Nanobody substitutions against an HD domain-containing protein

The starting design is a nanobody (VHH) that sits across a helical face and an adjoining loop of an HD domain-containing protein from Rhabditomorpha, possibly a single domain of that protein. All structures and effects on binding here are computed predictions, and none is measured.

Target: MLQAIQEIASLVPVTVSGNQWVELWREYEAQKTLEAKVVKHLDKFDMIAQAYEYERKYGIDLSQFFESTKTVFTMAPFVTWDAELRKQRDEWLKRNRSVDE

Starting design: QVQLQESGGGLVQAGGSLRLSCAASGTIYSTLAEGWYRQAPGKEREFVATINMGGRIKYADSVKGRFTISRDNAKNTVYLQMNSLKPEDTAVYYCAVIGFRDPGSSRLYDYWGQGTQVTVSS

Structure prediction before any mutation:
Amino acid sequence: MLQAIQEIASLVPVTVSGNQWVELWREYEAQKTLEAKVVKHLDKFDMIAQAYEYERKYGIDLSQFFESTKTVFTMAPFVTWDAELRKQRDEWLKRNRSVDE
Amino acid sequence: QVQLQESGGGLVQAGGSLRLSCAASGTIYSTLAEGWYRQAPGKEREFVATINMGGRIKYADSVKGRFTISRDNAKNTVYLQMNSLKPEDTAVYYCAVIGFRDPGSSRLYDYWGQGTQVTVSS
């Protein structure tokens, strides 16, 4: 963020055409959109990890929640992190099948 | 603010029955699961029974066939019917709810009642 703002600021006192301003603005918006998407994915992954922690801690079944959140990740590395967490959960469920109803 | 209140505990002779109730008040945006836990003196709190938002139920092995969890959505109340009670069932019984408090939040919360004492005499 600060580095991009400093780059923009360093361009302003020089001769800048209208096309250069549009290009700089577009770059700035793309960076903010990417950062917002990353933050949303971090929040969603933390939520999924919390749900798994609650299953282990309290012995509850959140399978419907895990099914409904199957497609929420669309970017690396979150797609991989989600897949690994769900693999761990599958292994944990197998080890604890004796409490299943 | 969510508050859970257990009731229905008390003293009962072995072989008897009790029905515990857990009434929820306040706002939970989305409930994922509800359950009953118990803690005997000097022991760790242990799982008893849960019911999730899809209606799936789990019981601890020590209570299967004797205890039944159920939910009345109209009353926003979860019940634990306890039959064939044994002295080892003596404990403080807690209800718990796990869910989201706010729309758009990704933070899960666990909410607990204050507990109700169940004492089973021999």
């Amino acid at each position: 963020m600060l580095q991009a703002i400093q780059e923009i600021a360093s361009l302003v006192p020089v001769t800048v055409s209208g096309n250069q301003w549009v290009e700089l603005w577009r770059e700035y918006e793309a960076q903010k959109t990417l950062e917002a998407k990353v933050v949303k994915h971090l929040d969603k992954f933390d939520m999924i990890a919390q749900a798994y922690e609650y299953e282990r801690k309290y012995g509850i079944d959140l399978s419907q929640f895990f099914e409904s959140t199957k497609t929420v990740f669309t970017m690396a590395p979150f797609v991989t992190w989600d897949a690994e967490l769900r693999k761990q959960r599958d292994e944990w469920l197998k080890r604890n099948r004796s409490v299943d109803e | 603010q969510v508050q859970l209140q257990e009731s229905g505990g008390g003293l009962v002779q072995a072989g008897g029955s009790l029905r515990l109730s857990c009434a929820a008040s306040g706002t939970i945006y989305s409930t994922l699961a509800e359950g009953w836990y118990r803690q005997a003196p000097g022991k760790e709190r242990e799982f008893v029974a849960t019911i999730n938002m899809g209606g799936r139920i789990k019981y601890a092995d020590s209570v299967k066939g004797r205890f039944t969890i159920s939910r009345d959505n109209a009353k926003n109340t979860v019940y634990l019917q306890m039959n064939s009670l044994k002295p080892e069932d003596t404990a403080v019984y807690y209800c718990a709810v796990i869910g989201f408090r706010d729309p758009g939040s990704s933070r899960l919360y666990d909410y607990w009642g204050q507990g109700t004492q169940v004492t089973v005499s021999s």

Numbering is sequential along each chain, not by an antibody scheme. The binder's CDR2 follows the target's G59–D61 loop and reaches Q64, while CDR1 rests on target I60 and F65. CDR3 covers the target's helical residues D43, M47, Q50, A51, Y54 and Y58, and the binder's framework residues Y37 and W112 also meet target Y58. Every substitution is in the binder.

Step 1 makes K58→Y and F100→W. The lysine hydrogen-bonds to the backbone of target G59, and the phenylalanine lies against target M47 and F65. What is modeled in this case appears to impair binding severely. The variant cannot be placed reliably on the target, so its contacts are unknown. Either new ring might be too bulky.

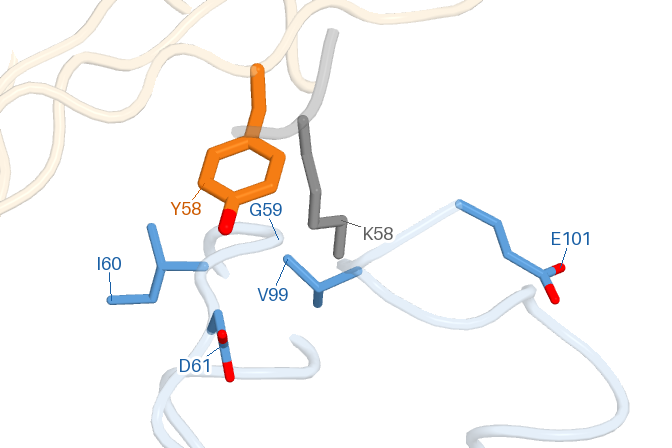
K58→Y near target G59, I60 and D61, with the old side chain gray, the new one orange and target residues blue. Only one of the repeated predictions is pictured each time, with dashes for its possible hydrogen bonds; some don't hold up in repeat predictions, and the text doesn't count them.

Step 2 makes I57→T and K58→R. The isoleucine has no lasting target contact, and the lysine bonds to target G59. What the pair produces is tighter predicted binding, and it becomes the running best. T57 stays clear of the target, while R58 keeps the backbone bond and also lies against target R97, despite their like charges. Arginine's flat tip may offer extra contact surface, though neither substitution is tested alone.

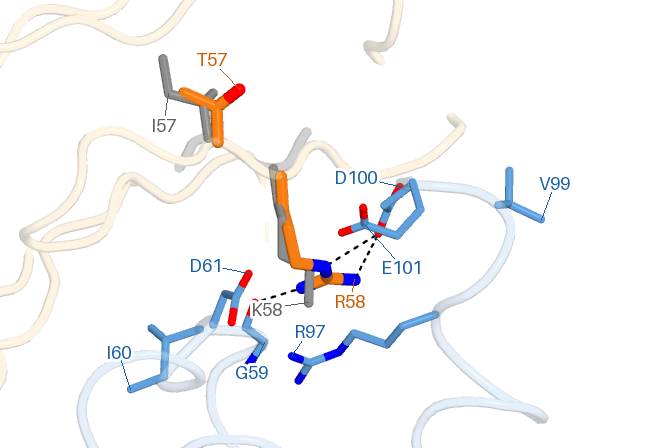
K58→R and I57→T with target G59, D61 and R97.

Step 3 makes R58→Q and D110→L. The arginine touches target G59 and R97, and the aspartate hydrogen-bonds to target Y54 and Y58. Predicted binding is far worse than that of the running best. Q58 loses hold of the target, and L110 touches both tyrosines but cannot accept their hydrogen bonds. Binder A33 and T50 also leave target I60. Lost polar anchors on both loops probably contribute.

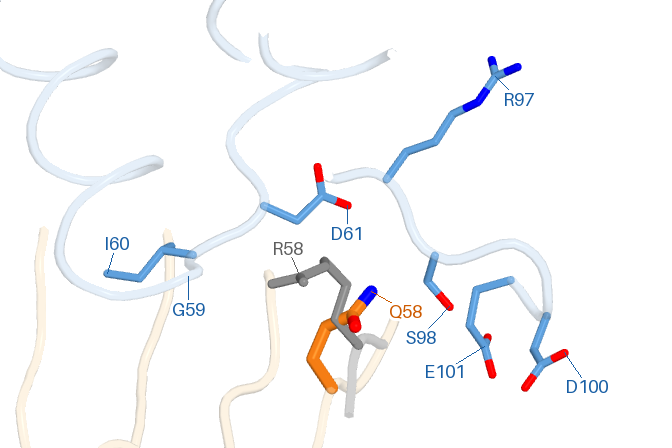
R58→Q beside target G59, D61 and R97.

Step 4 makes F100→I and S106→T, replacing the ring against target M47 and F65 and the serine against target D43 and M47. In the model, this appears to impair binding. I100 only grazes M47 and misses F65, whereas T106 keeps the serine's contacts and adds a backbone hydrogen bond to target Q50. The lost ring is the likelier cause.

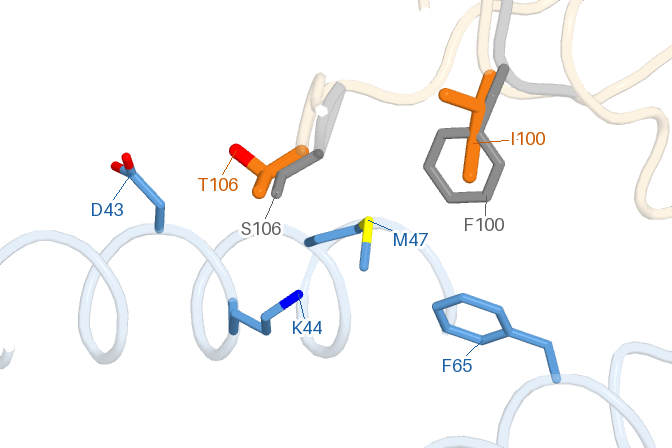
S106→T and F100→I with target D43, M47 and F65.

Step 5 makes N52→T and F100→Y. The asparagine hydrogen-bonds to the backbone of target D61, and the phenylalanine spans target M47 and F65. These produce much weaker predicted binding. T52 has no stable contact, and Y100 keeps only F65. Threonine may be too short for the bond, and tyrosine's hydroxyl may suit the nonpolar patch poorly.

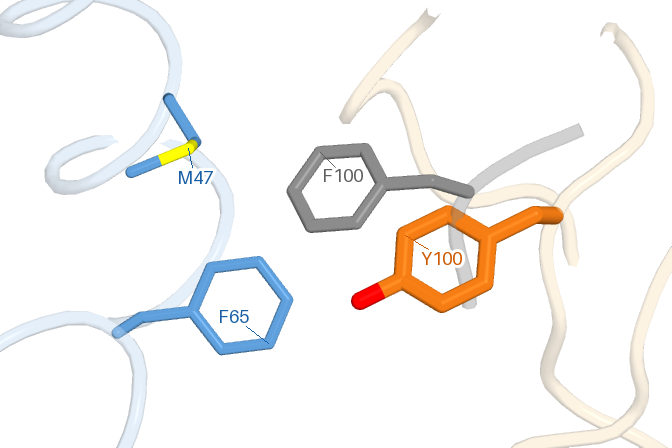
F100→Y with target M47 and F65.

Step 6 makes R58→Q and S106→G, changing residues that meet target G59 and R97, and target D43 and M47, respectively. Binding is expected to be far worse than that of the running best. No dependable placement emerges. Glutamine has less reach than arginine, and glycine may loosen CDR3, but their effects cannot be separated.

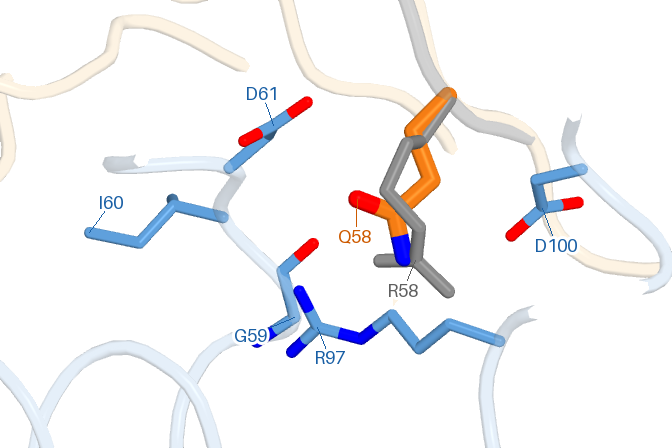
R58→Q, laid onto the earlier design's pose, near target G59, D61 and R97.

Step 7 makes G54→S and R58→N. The glycine's backbone hydrogen-bonds to target Q64, and the arginine bonds to target G59. The modeled pair appears to impair binding greatly. S54 preserves the bond to Q64, but N58 only brushes target G59, D61 and R97. The shortened side chain at 58 is a plausible cause, although serine could also strain the turn.

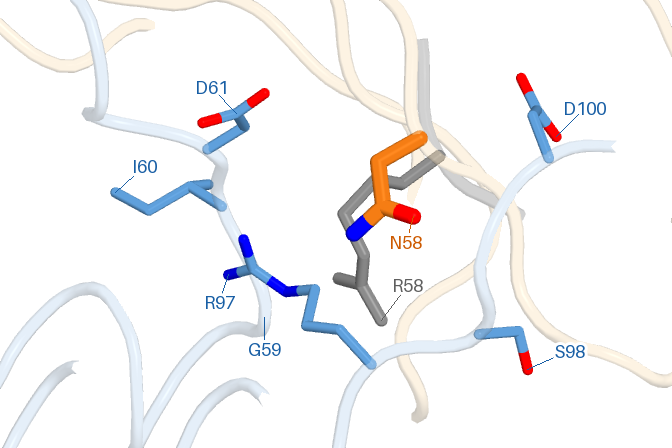
R58→N beside target G59, D61 and R97.

Step 8 makes M53→N and L108→W. The methionine rests on target Q64, while the leucine fits against target Q50 and A51 and bonds to Q50 through its backbone. The predicted result is much weaker binding. The model settles on no trustworthy arrangement. Tryptophan may be too large to lie so close to the helix, though N53 could contribute.

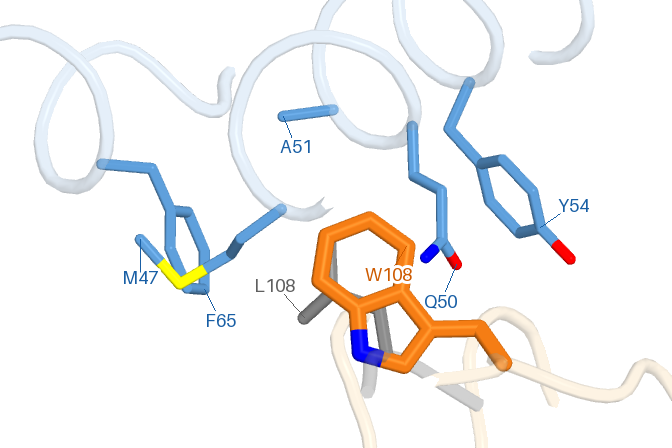
L108→W among target M47, Q50, A51 and Y54.

Step 9 makes L32→I and I98→L. In the running best, the leucine touches target L62 and F65, and the isoleucine touches target Y54 and I60. Modeled binding is worse than that of the running best. I32 retains only F65, while L98 keeps its predecessor's contacts and picks up L62. Binder S106 also leaves target D43. Both substitutions preserve size and hydrophobicity, suggesting that side-chain shape matters here.

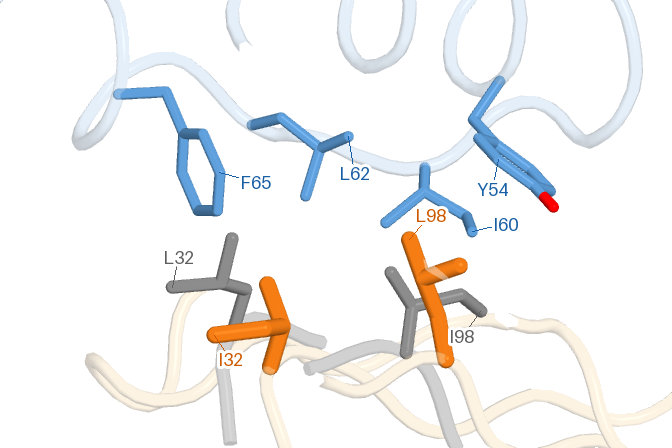
I98→L and L32→I with target Y54, I60, L62 and F65.

Step 10 makes R58→N and Y109→K. The arginine bonds to target G59, and the tyrosine just skims target Y54. As modeled, the pair appears to impair binding sharply. The complex is too uncertain for contacts to be read. Asparagine at 58 is shared with step 7, which makes it a suspect without clearing K109.

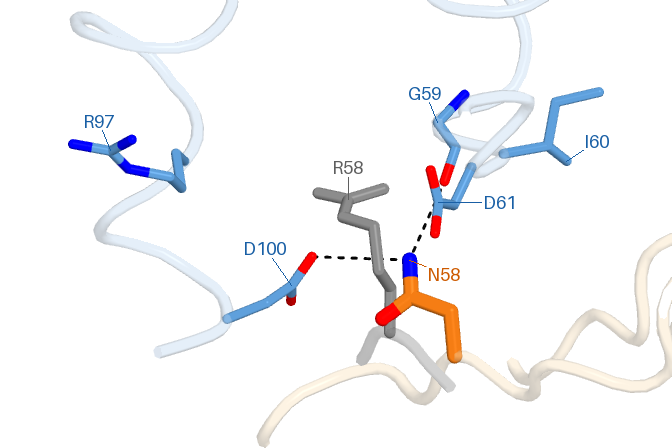
R58→N near target G59, I60, D61 and R97.

Step 11 makes R56→K and R58→D. The first arginine forms a salt bridge with target D61, and the second bonds to target G59. They produce far weaker predicted binding, with no reliable docking. Lysine might bridge to D61 less effectively, and aspartate may be too short to substitute at 58.

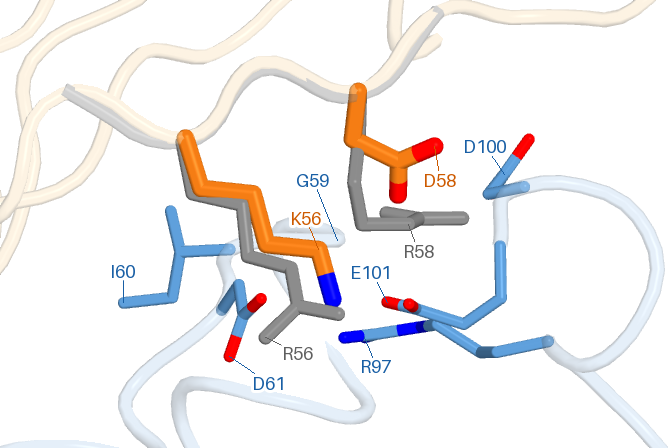
R58→D and R56→K, laid onto the earlier design's pose, near target G59, D61 and R97.

Step 12 makes M53→S and S106→T. The methionine lies against target Q64, and the serine against target D43 and M47. Predicted binding is better than that of the running best, and both substitutions are carried forward alongside T57 and R58. S53 now hydrogen-bonds to Q64, while T106 keeps the serine's contacts. A small hydroxyl side chain plausibly suits the glutamine's amide, and threonine's methyl may fit against M47, but the credit cannot be divided. T106 being accepted here also supports I100 as the problem in step 4.

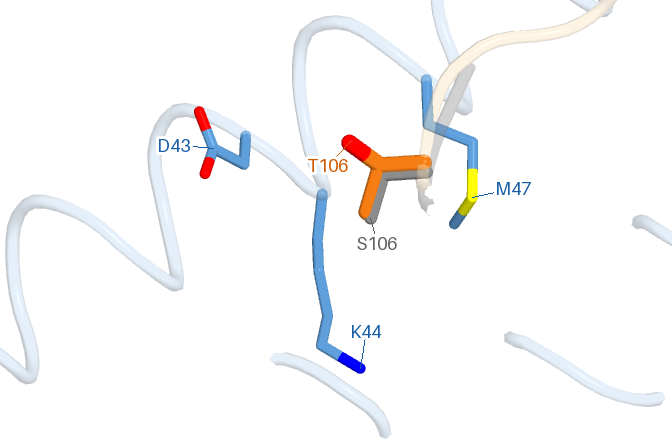
S106→T with target D43, K44 and M47.

Step 13 makes E34→D and D102→E, at positions with no persistent target contact. What is modeled appears to impair binding severely. Neither new residue engages the target, yet binder F100 loses target M47 and F65, and binder T106 loses target D43, despite some gains elsewhere. The effect seems indirect, perhaps through the shape of CDR3.

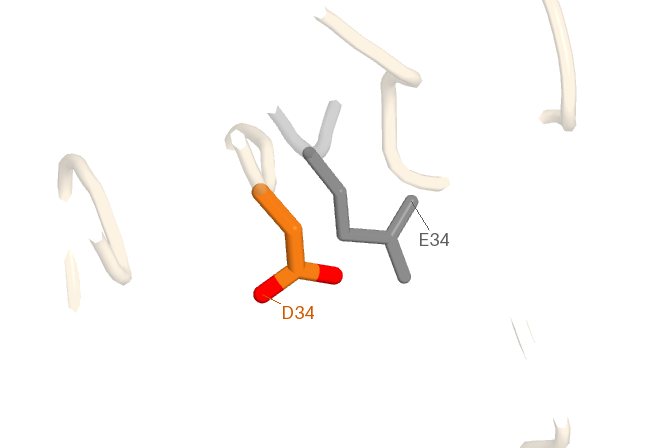
E34→D, with no target residue close enough to be drawn.

Step 14 makes S53→F and R58→K. The serine bonds to target Q64, and the arginine, in the running best, bonds to target G59 and touches target D61. The pair yields much weaker predicted binding. F53 scarcely reaches Q64, while K58 keeps the G59 bond and forms a salt bridge with target D100. Losing the serine's bond and undoing arginine's fit could both contribute, and the new salt bridge does not compensate.

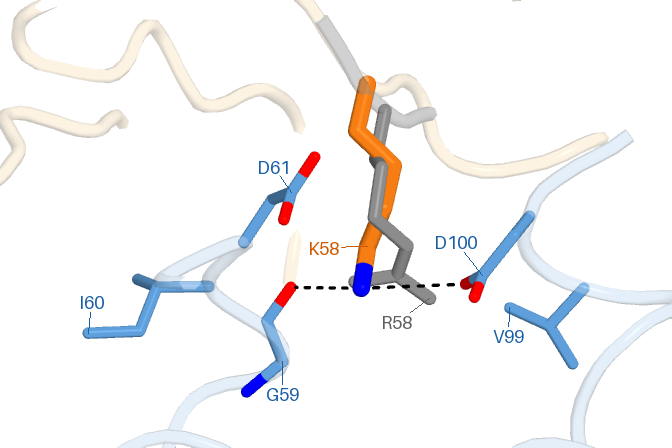
R58→K with target G59, D61 and D100.

Step 15 makes E34→D and F100→I. The glutamate has no regular target partner, and the phenylalanine contacts target M47 and F65. Computed binding is worse than that of the running best. D34 remains off the target, I100 reaches M47 alone, and binder R58 leaves target D61. As in step 4, isoleucine seems unable to span the patch, though D34 may share the cost.

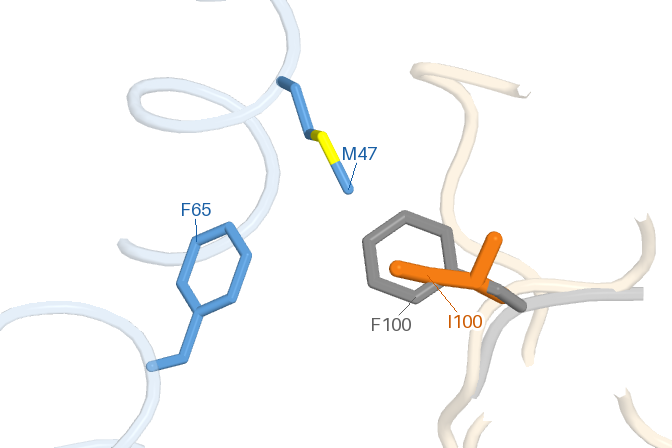
F100→I with target M47 and F65.

Step 16 makes A33→G and R58→E. The alanine rests on target I60, and the arginine meets target G59 and D61. In the model, this appears to impair binding. G33 hardly contacts I60, and binder I98 loses it too. E58 gives up the G59 bond and sits near the like-charged target D61, but forms a salt bridge with target R97. That bridge may explain why the loss is smaller than with other replacements of R58, although the accompanying substitutions differ.

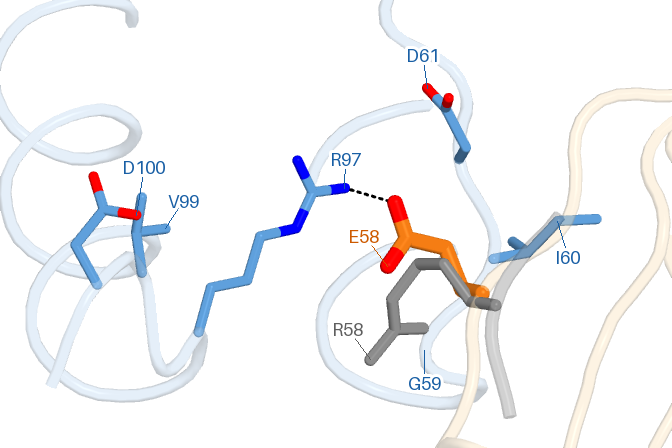
R58→E with target G59, D61 and R97.

Step 17 makes N52→D and Y59→D. The asparagine bonds to the backbone of target D61, and the tyrosine has no consistent target contact. What they produce is far weaker predicted binding. Neither aspartate engages the target, and binder G54 loses its bond to target Q64. A new salt bridge from binder R107 to target D46 does not make up the difference. Like threonine in step 5, aspartate lacks the amide that probably makes the D61 bond, and its charge may also be repelled there.

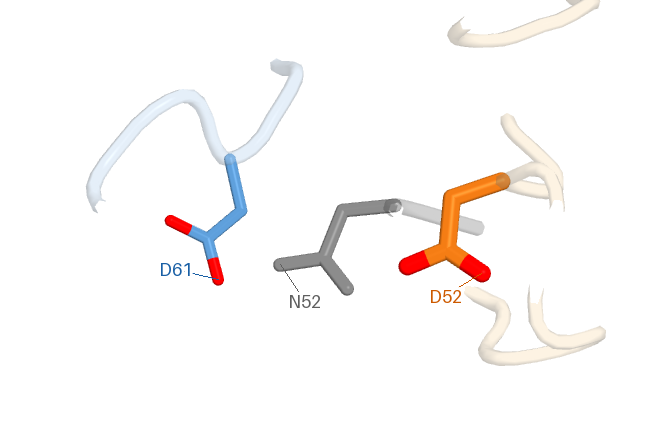
N52→D beside target D61.

The best design overall comes from step 12 and carries M53→S, I57→T, K58→R and S106→T. It is predicted to bind far better than the starting design, with moderate confidence in the modeled interface.

Final design: QVQLQESGGGLVQAGGSLRLSCAASGTIYSTLAEGWYRQAPGKEREFVATINSGGRTRYADSVKGRFTISRDNAKNTVYLQMNSLKPEDTAVYYCAVIGFRDPGSTRLYDYWGQGTQVTVSS

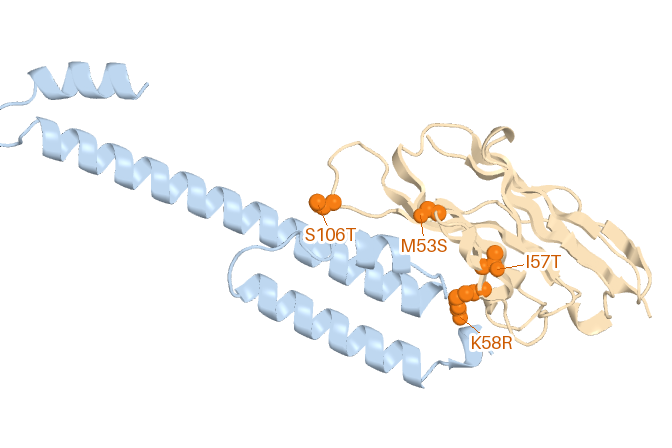
The final complex, with the target pale blue, the binder pale orange and the side chains that differ from the start as orange spheres.

Along the target's loop, the predictions favor well-placed polar side chains in CDR2: asparagine at 52 for the D61 backbone, arginine at 56 for the D61 carboxylate, and arginine at 58 for the G59 backbone. A small hydrogen-bonding residue at binder 53 suits target Q64. Charge alone does not explain position 58, so arginine's length and shape probably matter too.

Across the nonpolar surface, they favor phenylalanine at binder 100 to span target M47 and F65, with binder L32, A33 and I98 covering target Y54, I60, L62 and F65. Binder T106 and L108 fit the helix around target M47 and Q50. Target Y54 and Y58 are met by a hydrogen-bond acceptor at binder 110, and Y58 also by the binder's framework aromatics Y37 and W112.

The predictions argue against replacing binder N52, R58 or F100, adding bulky rings at 53 or 108, or making 110 nonpolar. Even conservative changes away from the contacts, as at binder 34 and 102, can be costly. Because the substitutions all come in pairs, these preferences are inferred, and they are best supported where a position is varied repeatedly.